User: The target is an ASCH domain-containing protein from Gammaproteobacteria.

Target sequence: MRLASIEEDYWRLRNGEESHRNNPETFWIPTLDARKSLKIGDAAQIILEIEFEDENGDVYVESERGYVIVSELVSDKFIGILDFQPSCIDPDELGVYLGFGVEIPFSVEHIIDISRPPQSYIDWQLGQKPERRWSRN

Starting binder: VSAAPPEEARRVIERARELRAAGPGSASYRDYQDLWEVAASRERYGLSDEDYEEGWAFLRDFRRR

All structures and effects here come from comparing computer predictions of the interface, not from measurement.

The first trial is Y32W, in the binder's second helix. Y32 hydrogen-bonds to the target's D83 and Y121 and rests against D83 and F100. What happens?

Expert: Predicted binding is about the same, so the starting design remains the incumbent. W32 meets target D83, F84 and F100 but makes neither hydrogen bond. Its larger ring may compensate for the missing hydroxyl.

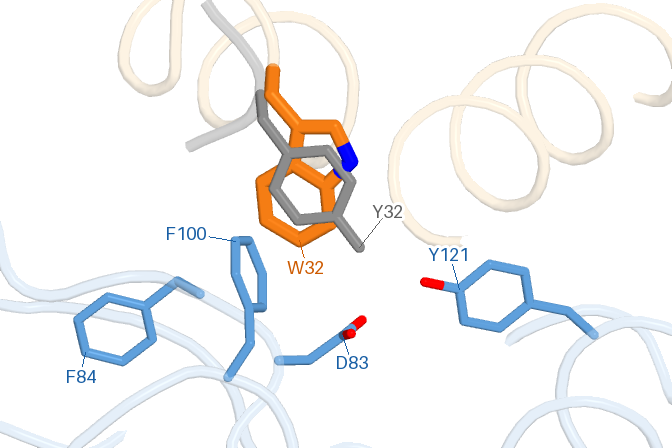
Y32W with target D83, F84, F100 and Y121, showing the old side chain in gray, the new in orange and target residues in blue. The close-ups each come from a single predicted structure, whose polar contacts are dashed; a bond that most other predictions lack is treated as absent in the text.

User: Next door, Q33 hydrogen-bonds to the backbone of target R65 and contacts F84. What does Q33S do?

Expert: The variant is predicted to bind much more tightly and becomes the incumbent. S33 only grazes target F84, while binder Y32 gains F84, binder W36 gains P117, and binder V1 loses its hydrogen bond to W28. A smaller residue may let the helix settle better.

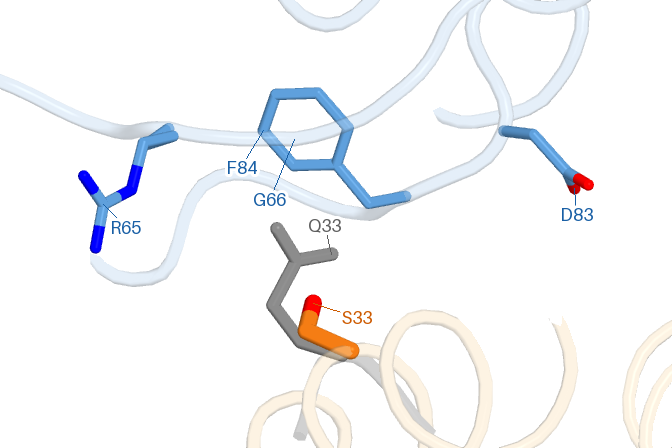
Q33S with target R65, D83 and F84.

User: How about W36F, along the same helix? W36 lies against target A43, Y67, D83 and P117 and hydrogen-bonds to D83.

Expert: It is predicted to bind more tightly, so F36 is carried forward. The phenyl ring keeps target A43, Y67 and D83, trades P117 for Y121, and gives up the hydrogen bond. Fit seems to matter more here than that bond.

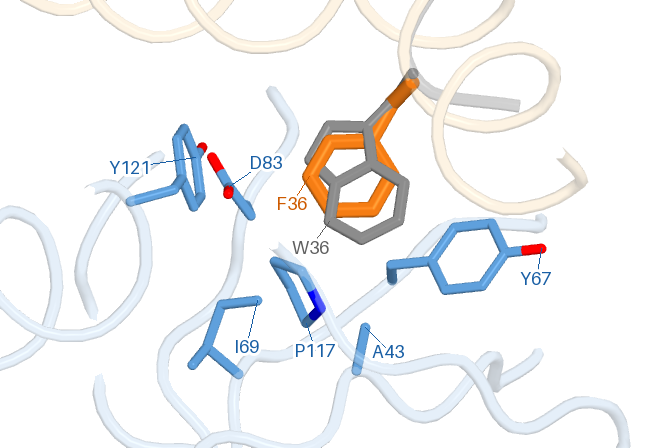
W36F with target A43, Y67, D83, P117 and Y121.

User: Loop residue S41 brushes target Y67. What comes of S41A?

Expert: The model has it binding far more weakly, and the incumbent stands. The variant cannot be placed reliably on the target. So faint a contact doesn't explain this, though the hydroxyl might support the binder's loop.

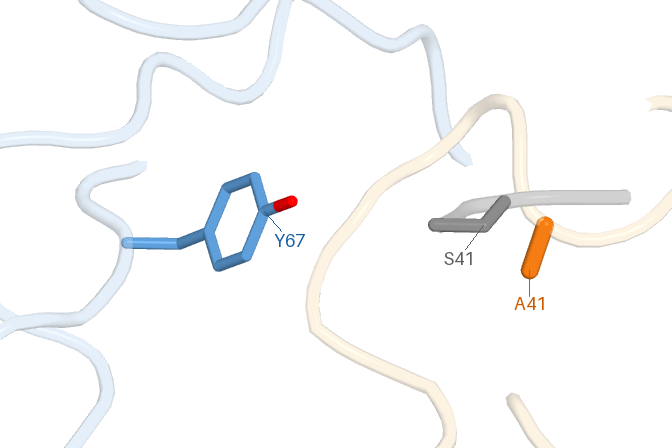
S41A overlaid on the incumbent's pose, with target Y67.

User: In the third helix, F62 sits against target F100. And F62W?

Expert: Binding is predicted to be much weaker, so F62 stays. W62 has no lasting contact with the target, and binder Y32 loses F84, although binder Y29 gains P91. The indole may be too bulky to sit beside F100.

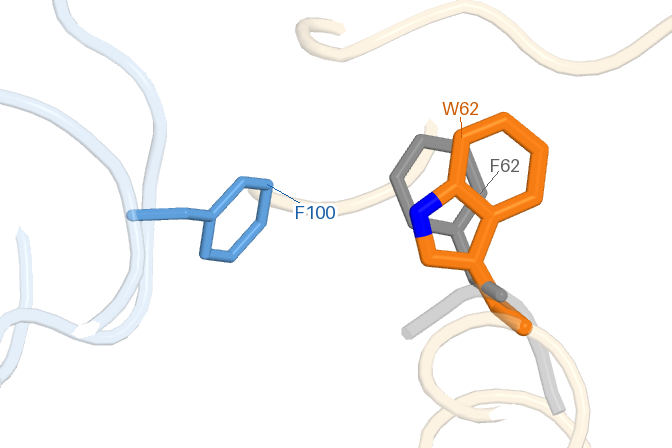
F62W with target F100.

User: What about Y29W? Y29, in the second helix, touches target Q85 and F100.

Expert: This is predicted to bind much more weakly and is dropped. W29 keeps both partners and adds target F84, but binder F62 loses F100. The bigger ring may crowd out its neighbor.

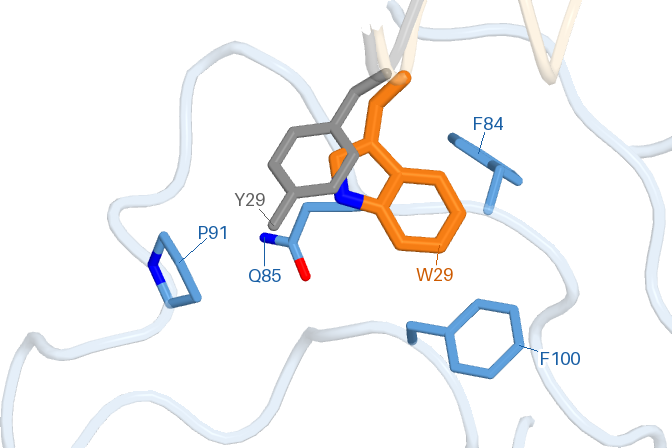
Y29W with target F84, Q85, P91 and F100.

User: Now R63M with R64S, in the third helix. R63 forms a salt bridge with target D83 and lies against F100 and W124, while R64 skims W124.

Expert: Together they are predicted to bind far more weakly, so neither is kept. The binding arrangement becomes uncertain. Losing the salt bridge is a plausible cause, but this trial cannot separate the replacements.

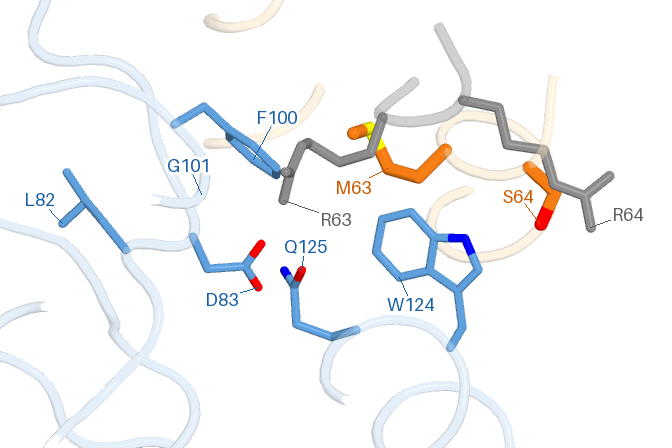
R63M and R64S with target D83, F100 and W124.

User: And R64K alone, where the arginine only skims target W124?

Expert: The prediction shows no real change in binding, and R64 stays. K64 rests more fully on target W124, and binder Y29 gains P91. Either long, positive side chain appears to serve.

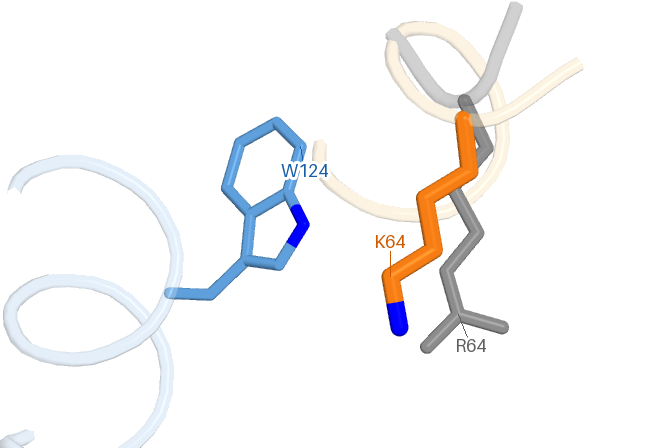
R64K with target W124.

User: W56, also in the third helix, covers target P117, P118 and Y121. How does W56M fare?

Expert: It is predicted to bind much more weakly and is set aside. No dependable arrangement emerges. Prolines stack well against aromatic faces, which flexible methionine probably cannot imitate.

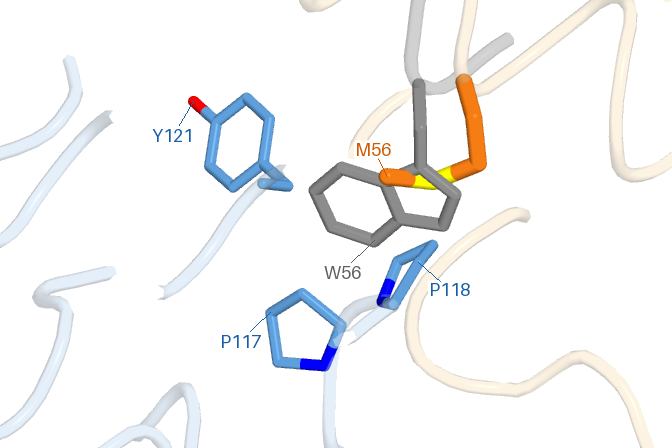
W56M overlaid on the incumbent's pose, with target P117, P118 and Y121.

User: Back in the second helix, S33 lightly touches target F84. What does S33V give?

Expert: Much weaker predicted binding, so serine remains. V33 just reaches target R65, and binder E37 loses Y67. Valine's branch near the backbone may hinder the close seating that serine allows.

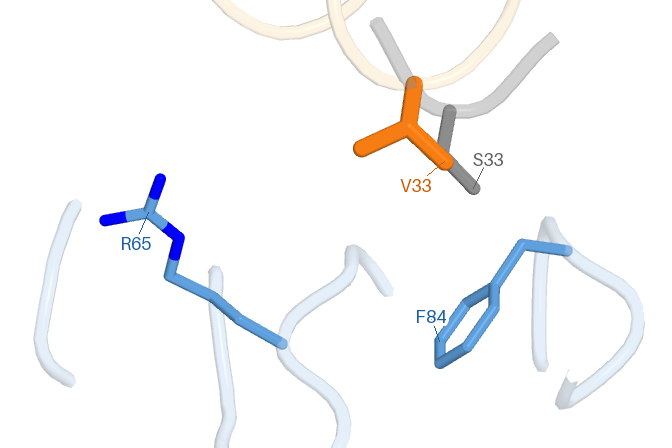
S33V with target R65 and F84.

User: Consider E37D with Y52T. E37 pairs with target R65 in a salt bridge and contacts Y67, while third-helix Y52 leans on target P118.

Expert: The pair is predicted to bind far more weakly, and the incumbent holds. The model is unsure where this binder sits. Aspartate shortens the acid's reach and threonine removes a ring, so either or both could be responsible.

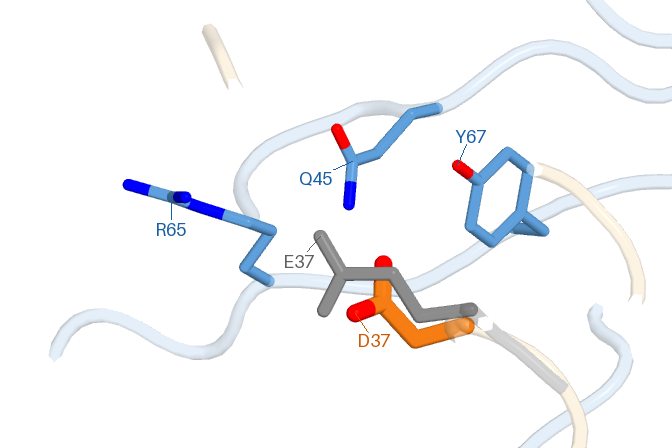
E37D with target Q45, R65 and Y67.

User: What does R63S do alone, given R63's salt bridge to target D83 and contacts with F100 and W124?

Expert: It is expected to bind much more weakly, so arginine stays. The complex is poorly defined. Serine lacks both the charge for D83 and the length to lie along the aromatic rings.

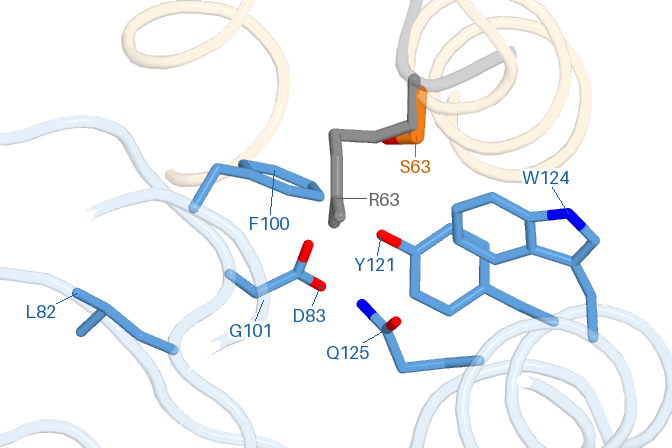
R63S with target D83, F100 and W124.

User: And R63N, replacing the same arginine beside target D83, F100 and W124?

Expert: Again the prediction is far weaker binding, and the replacement is discarded. Its placement is also unresolved. Asparagine can donate hydrogen bonds but is short and neutral, suggesting that this site needs charge, reach or both.

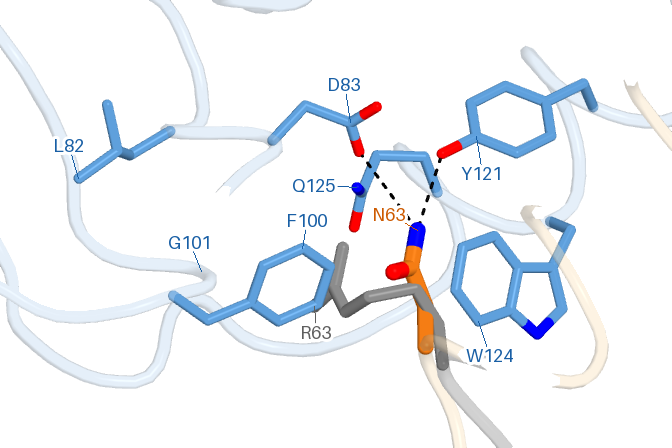
R63N with target D83, F100 and W124.

User: A40, in the second helix, touches target Y67, and its backbone hydrogen-bonds to S115. What follows from A40G?

Expert: Glycine is predicted to make the design bind much more weakly, so A40 is retained. No trustworthy structure of the complex results. Removing the methyl probably costs the Y67 contact and loosens the helix.

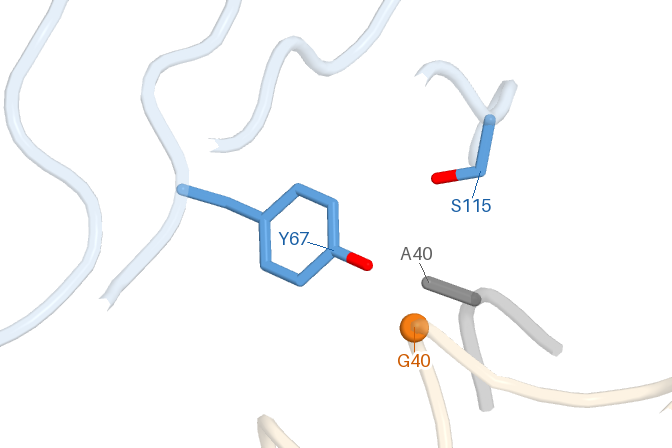
A40G with target Y67 and S115.

User: Take E54A with R60L, both in the third helix. E54 has no consistent target contact, and R60 lies against target Y121 and W124.

Expert: This combination is predicted to bind more tightly and becomes the incumbent. A54 stays clear of the target, and L60 meets the same rings. Binder E37 gains a hydrogen bond to Q45, while binder Y32 loses F84. Leucine may suit the aromatic surface and alanine may steady the helix, but neither can be credited alone.

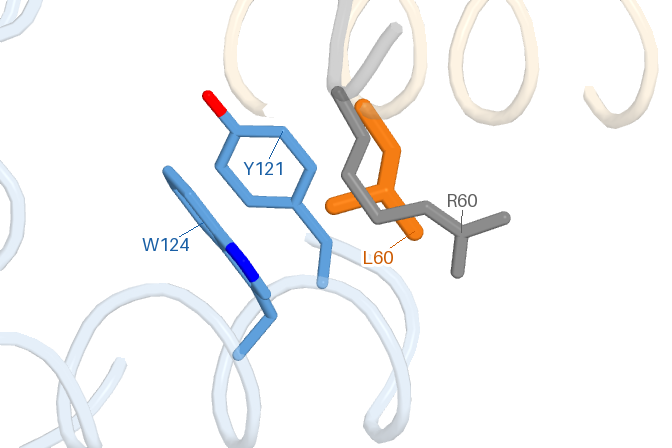
R60L with target Y121 and W124.

User: E37 now has that bond to target Q45, the R65 salt bridge and contact with Y67. What about E37S?

Expert: It is predicted to bind about as tightly, and the incumbent keeps E37. S37 merely brushes target Y67, so the polar links appear dispensable, perhaps because water competes for them. That casts suspicion on Y52T in the earlier pair, though aspartate may behave differently from serine.

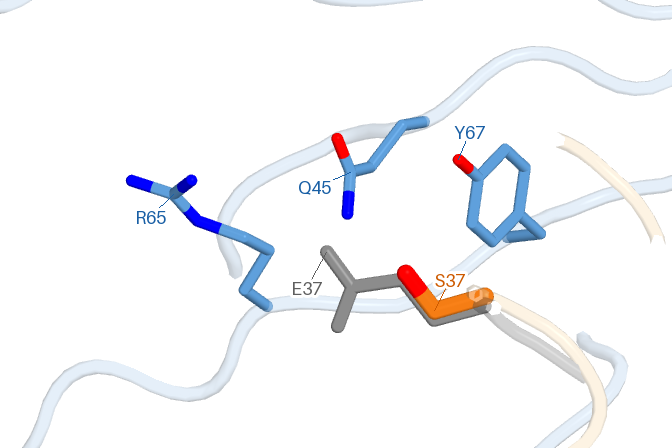
E37S with target Q45, R65 and Y67.

User: And A40M, where alanine touches target Y67 and bonds through its backbone to S115?

Expert: The model predicts much weaker binding, so alanine stays. M40 lies against target S115 and P117 without the backbone bond. Binder R63 gains hydrogen bonds to Y121 and Q125, but binder F36 loses A43 and binder E37 loses Q45 and Y67. The long side chain probably wedges the helix out of position.

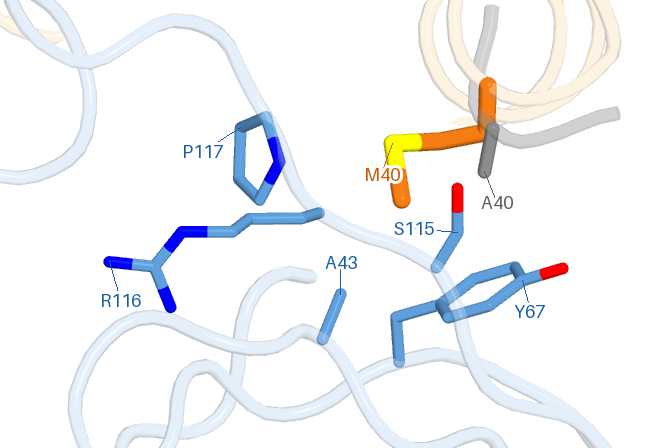
A40M with target Y67, S115 and P117.

User: Which design is best overall?

Expert: The incumbent carrying Q33S, W36F, E54A and R60L. It is predicted to bind far more tightly than the start, with a confidently modelled interface.

Final binder: VSAAPPEEARRVIERARELRAAGPGSASYRDYSDLFEVAASRERYGLSDEDYEAGWAFLLDFRRR

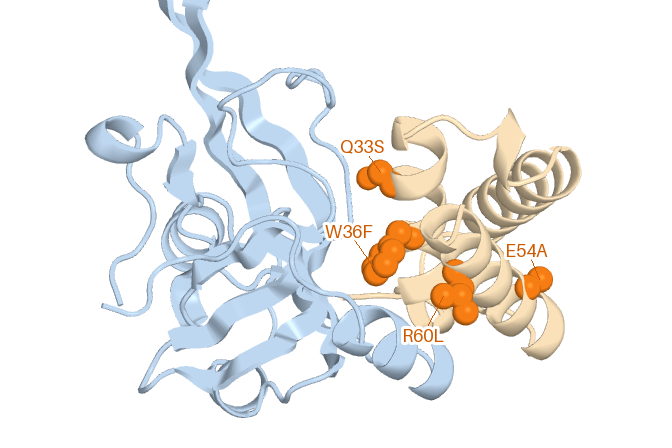
The whole final complex, with the target pale blue, the binder pale orange and side chains that differ from the start as orange spheres.

User: What does this target want from a binder?

Expert: The predictions favor well-fitted aromatic rings: binder F36 among target A43, Y67, D83 and Y121, binder W56 over target P117 and P118, and binder Y29 and F62 against target F100. Binder Y52 also covers P118, though its contribution is not isolated. Binder R63 looks central, pairing with target D83 while lying along F100 and W124. Binder L60, favored together with A54, offers a nonpolar surface to target Y121 and W124.

Elsewhere in the binder, they favor small residues: serine at 33 and 41, and alanine at 40. There is latitude for tryptophan at 32, serine at 37 and lysine at 64. They argue against tryptophan at 29 or 62, methionine at 56, short neutral residues at 63, valine at 33, glycine or methionine at 40, and alanine at 41.